Mutating a nanobody against a SnoaL-like protein

The target is a SnoaL-like domain-containing protein from Actinomycetota: MTSPLAVITSYFEALEAGDFATVAAMLADDVVWHQPGANRFSGTHHGSAAVGEMIGGMMTVSEGTFALRRNAPLMVNGSVVAAPVRWTARRAGAEMDGVGVDLMRVEDGEVAEVWLFTADPAEEDAFWGSASAGTR

The starting nanobody, numbered sequentially like the target: EVQLVESGGGLVQPGGSLRLSCAASGFYFEFFSMSWVRQAPGKGLEWVATITGFKGKTDYVDSVKGRFTISRDNAKKSLYLQMNSLRAEDTAVYYCAKLHELYNEFDYRGQGTLVTVSS

Backbone model:
């Protein structure tokens, strides 16, 4: 059994390298991901497909510049890892440089549940914006 | 600019096979669920199959299960539909579609490729 620390270390190594195929493989199929705030990505995302689409949306809004990395050593309590993180993103007329914590529960060698905590919800909400009702 | 371009349609006899392709550009293809939808003459759009982003899980409308296979190649930003054991009722314009709604993004489909199943 791979330790929670080893799992989350590998997760961030892949994420920081832009290796999203490996990131996807490390998420449980039924992963639950909780985003803070009141923006287009806020709320609970159920399943690895929904998490992928959240990330894809963030890349779309940020014109490919969204990046997230560890900001301090990982901290472990049982099956849960707290990861201090920093993220940056740019879009026309705006930029974001946020810090927070990903609280990540590991189960059976996979990421099972994540809560993102952000230090500045107002900045994040303003950058990501609200949902649009667009259809084809 | 998001673009989806379908190809591979044509005339085929019942029981035959075709492989449809869709070339995608202008978005981060690997993250998004992709679908094939079809429109038979005089009818509305019918969902055919979906393949998810990330893990590539597939689902199909009952009428094509066992006959059609959806697949994707993220490196080539391409979506495929292998259609076997074709029937007359499969005659339709087939569209590649990005159906997930990003709140600042349009839902997209291509111009379609015609599949005609006839003797």

All structures and outcomes here are computed predictions, untested by experiment.

What does F54I do in the binder's CDR2? Predicted binding is far weaker, so the starting sequence remains the working design. The phenylalanine rests against target A24, L27, G52 and I55, whereas the mutant cannot be placed reliably. A smaller, branched side chain probably cannot cover this hydrophobic patch.

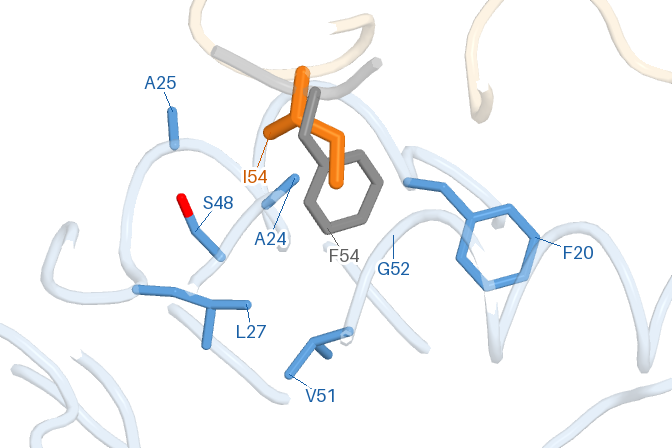
F54I, with the old side chain gray, the new one orange and target residues, including F20, A24 and L27, blue. In every panel, a dashed line is a polar contact in that particular model; the discussion ignores those that don't recur across predictions.

Does reversing a CDR3 charge with E105R matter? The predicted effect is neutral, and E105 stays. The glutamate only grazes target T60 and S132, and arginine finds no lasting partner, suggesting a peripheral position.

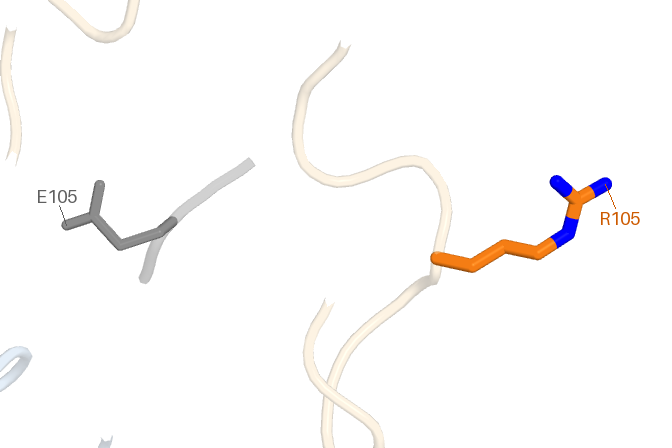
E105R, with the old binder laid onto the new pose and no target residue close enough to draw.

How does L102E fare in the same loop? The modelled interaction gets stronger, and the mutation joins the working design. Leucine brushes target R40 and E53; glutamate brushes only E53. Elsewhere, binder E101 settles against target A49, while binder S33 loses its hydrogen bonds to target E53 and binder Y103 leaves target R40. The loop may be repositioning, though these contacts do not clearly explain the gain.

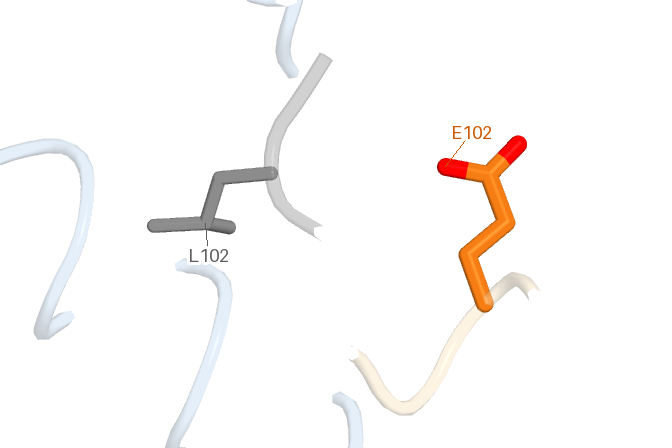
L102E, with the old binder superimposed on the new pose and no target residue within drawing range.

What about Y103R next door? It is computed to be favorable and is kept. Neither side chain holds a steady target contact at this stage, but binder E102 now lies against target H45 and A50, close to the like charge of E53. The benefit may be indirect, with arginine offsetting the acidic loop's charge.

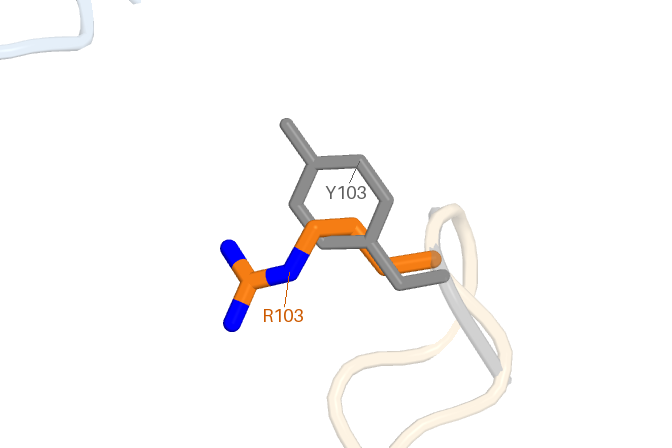
Y103R, with no target residue near enough to show.

What happens when E101F puts a ring in CDR3? Predicted binding is weaker, so E101 stays. The glutamate touches target A49, and its backbone hydrogen-bonds to E53, which phenylalanine merely skims. Binder S33 regains its bonds to E53, but binder H100 and E102 lose hold of target E53 and H45, respectively. The ring seems to displace the loop.

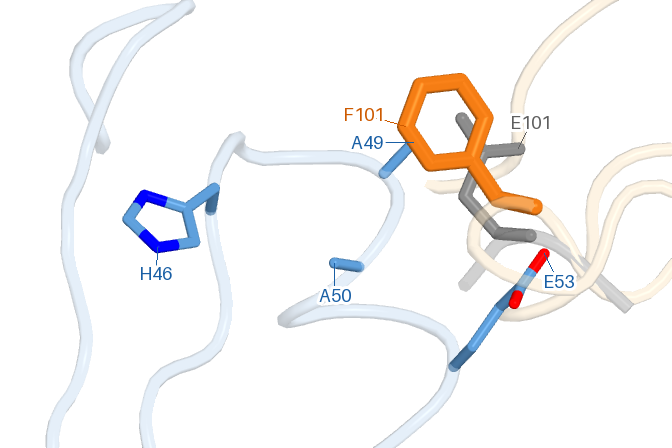
E101F beside target H46, A49, A50 and E53.

How does CDR2 respond to G53I? The predicted effect is strongly negative, and glycine is retained. It lightly touches target A49, whereas the isoleucine variant has no dependable binding position. There is probably little room for a side chain here, or the turn presenting binder F54 may need glycine's flexibility.

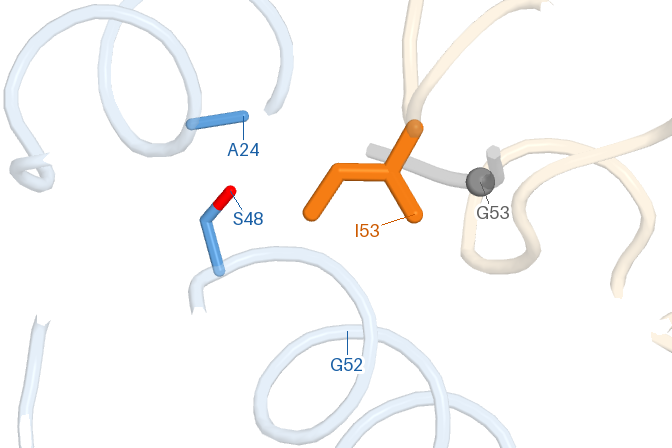
G53I near target A24, S48 and G52.

What follows from F31M in CDR1? It is predicted to destabilize the complex greatly and is dropped. Phenylalanine sits against target F20, I55 and G56, with a hydrogen bond between its backbone and that of E53. Methionine keeps only F20 and G56, while binder Y28 loses target G64 and binder H100 loses E53. The rigid ring likely seats the surrounding interface too.

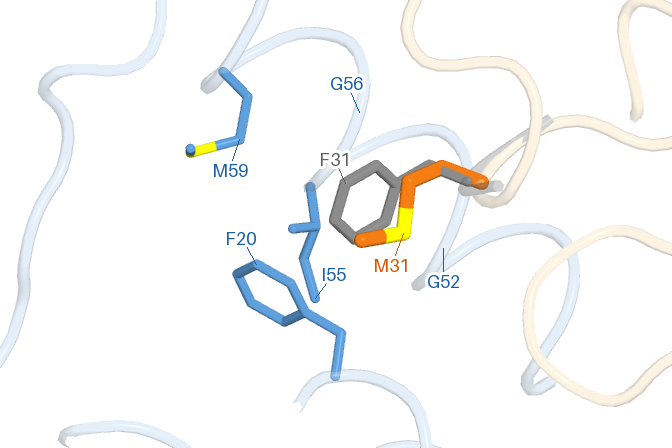
F31M among target F20, G52, I55, G56 and M59.

What does removing a CDR2 charge with K57L do? Predicted binding is stronger, and the working design takes it on. Lysine's salt bridge with target D29 gives way to leucine packing against that residue. Binder K55, already paired with D29, now packs against it too, although binder E102 loses its packing with target H45. One lysine may be enough to satisfy this aspartate.

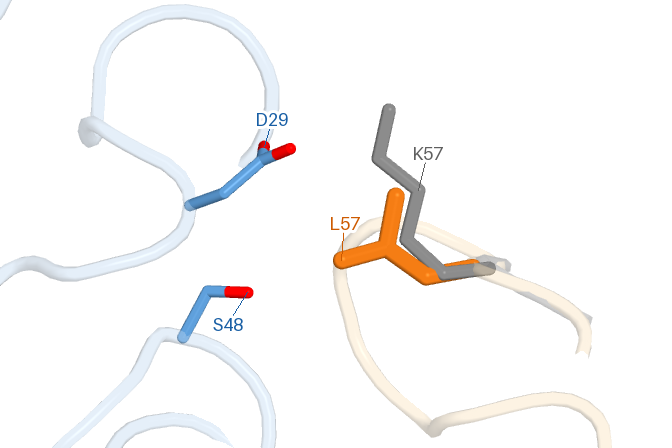
K57L beside target D29 and S48.

Does Y28F, which removes a CDR1 hydroxyl, change anything? The modelled interaction is about the same, so tyrosine stays. Both rings lie against target M59, T60 and G64. The hydrogen bond to the G64 backbone disappears, while binder E101 gains contact with target A50. The ring appears to matter more than its hydroxyl.

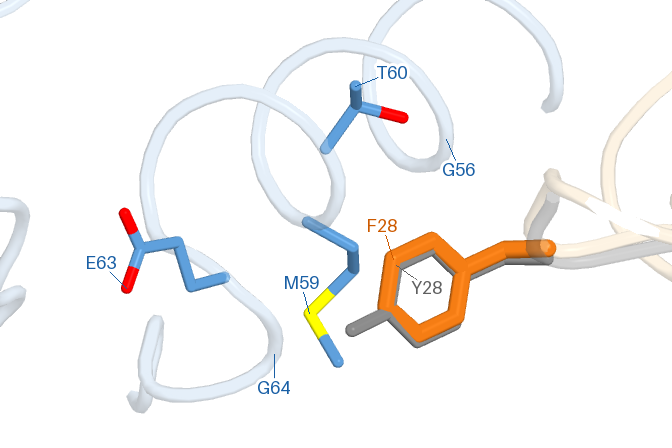
Y28F with target residues including M59, T60 and G64.

And S33T, which adds a methyl group in CDR1? It is computed to be unfavorable and is discarded. Either residue only grazes target A49. Binder E101 gains target A50, while binder E102 moves away from A50 and E53, so the branched side chain may nudge CDR3 out of place.

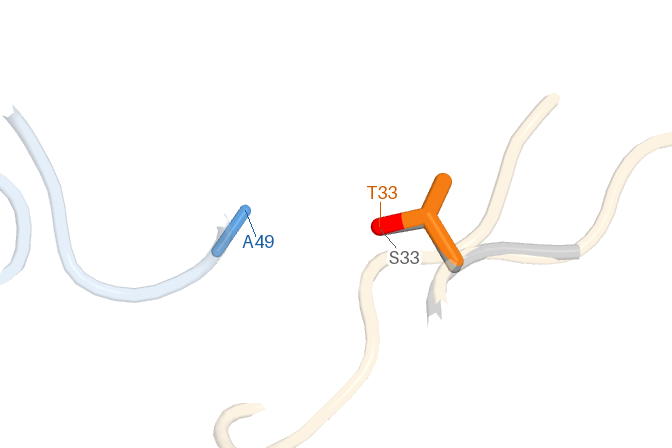
S33T next to target A49.

How does E101F fare with K57L now present? The predicted effect is again negative, and glutamate remains. Its contact with target A49 and backbone bond to E53 give way to a glancing touch on E53. Binder H100 also loses E53, and binder E102 loses target A50 and its hydrogen bond to H45. The repetition suggests that E101 helps position its neighbors.

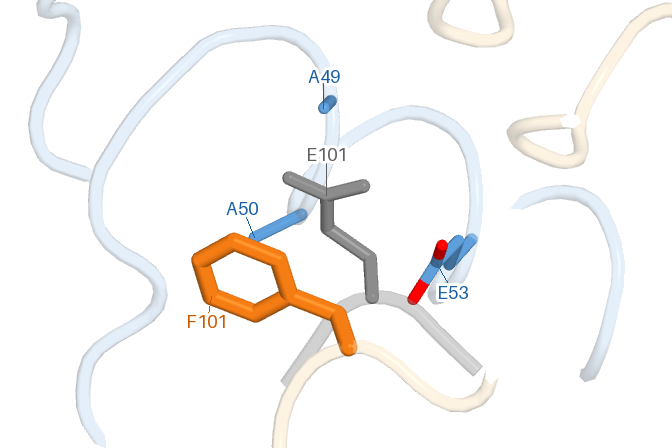
E101F alongside target A49, A50 and E53.

What does K55I do to the other CDR2 lysine's site? The modelled interaction gets much weaker, so lysine stays. It lies along target A24, D29 and S48, hydrogen-bonds to the L27 backbone and forms a salt bridge with D29. With isoleucine, no reliable complex emerges, probably because it can supply neither polar interaction.

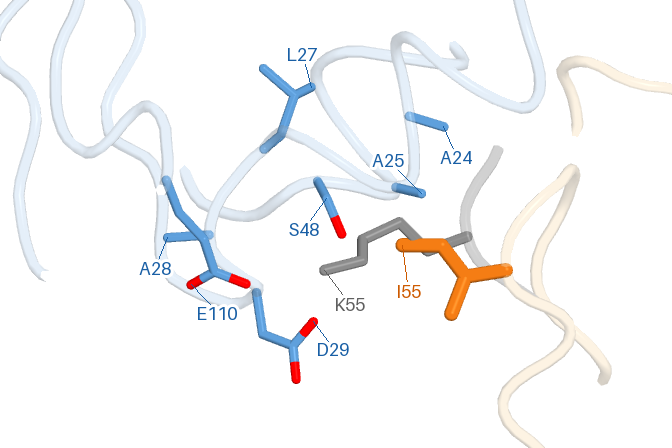
K55I with target residues including A24, L27, D29 and S48.

Back in CDR1, what comes of F32M? It is computed to be highly unfavorable and is not adopted. Both side chains contact target E53 and G56, but binder F54 loses target F20 and binder H100 loses E53. A flat ring against the target helix may brace the other loops better than flexible methionine does.

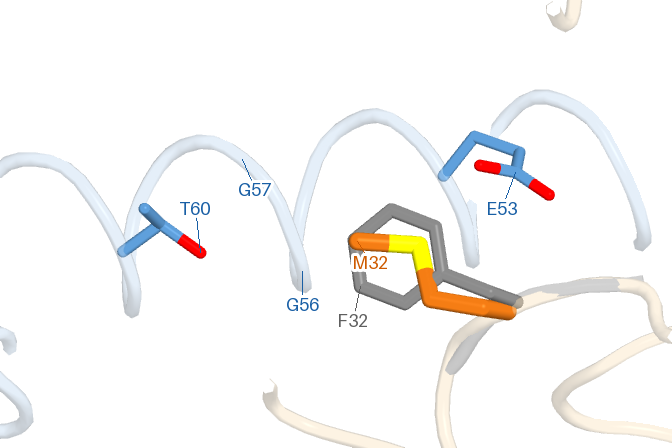
F32M near target E53, G56, G57 and T60.

What is the effect of R103N in CDR3? It is predicted to destabilize the complex, so arginine stays. In the working design R103 now reaches target T135, whereas asparagine has no steady partner. Binder H100 loses target E53, and binder E102 loses target A50 and its bond to H45. Since tyrosine also fares worse, arginine's charge or reach may support the loop.

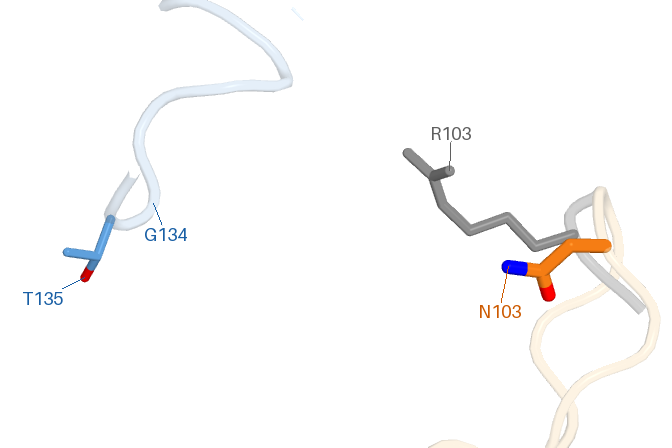
R103N beside target G134 and T135.

How does a larger aromatic, F54W, fare in CDR2? Predicted binding is far weaker, and phenylalanine remains. Tryptophan keeps target A24, L27, G52 and I55 and adds V23 and V51, but loses F20. Taken with F54I, this suggests that the patch selects for shape as well as hydrophobicity.

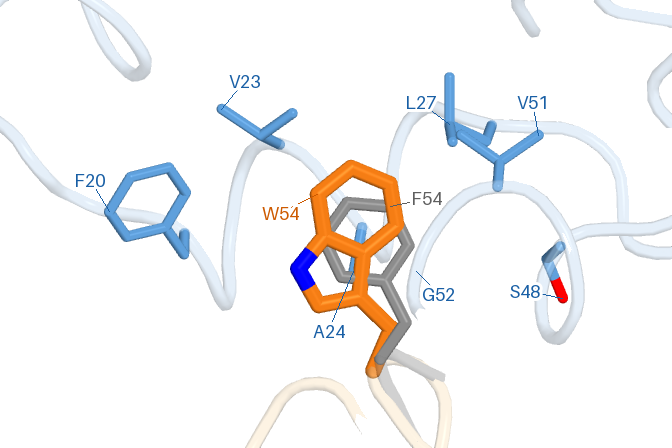
F54W among target residues including F20, V23, L27 and V51.

The best design carries K57L/L102E/Y103R, and its predicted binding is far stronger than the starting nanobody's: EVQLVESGGGLVQPGGSLRLSCAASGFYFEFFSMSWVRQAPGKGLEWVATITGFKGLTDYVDSVKGRFTISRDNAKKSLYLQMNSLRAEDTAVYYCAKLHEERNEFDYRGQGTLVTVSS

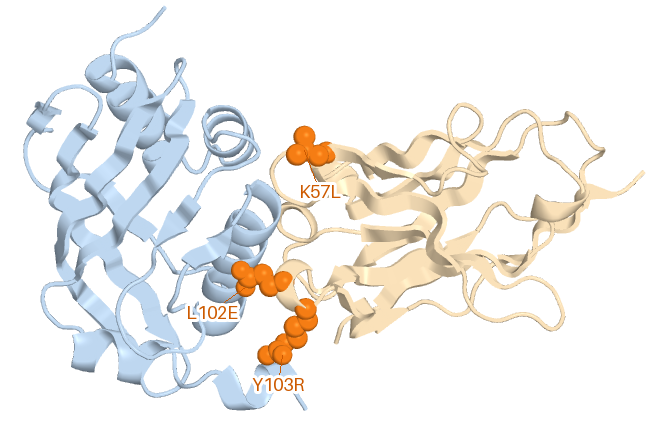
The whole final complex, with the target pale blue, the binder pale orange and the changed side chains as orange spheres.

Against this target, the predictions favor an aromatic core: binder F31 and F54 against the hydrophobic surface around target F20 and I55, binder F32 over target E53 and G56, and tyrosine or phenylalanine at binder position 28. Target D29 is best met by lysine at binder position 55, with leucine at 57. In CDR3, they favor glutamates at 101 and 102, near target H45, A49, A50 and E53, followed by arginine at 103. They disfavor methionine at binder positions 31 and 32, resizing F54, replacing K55 with isoleucine, and adding bulk at S33, G53 or E101.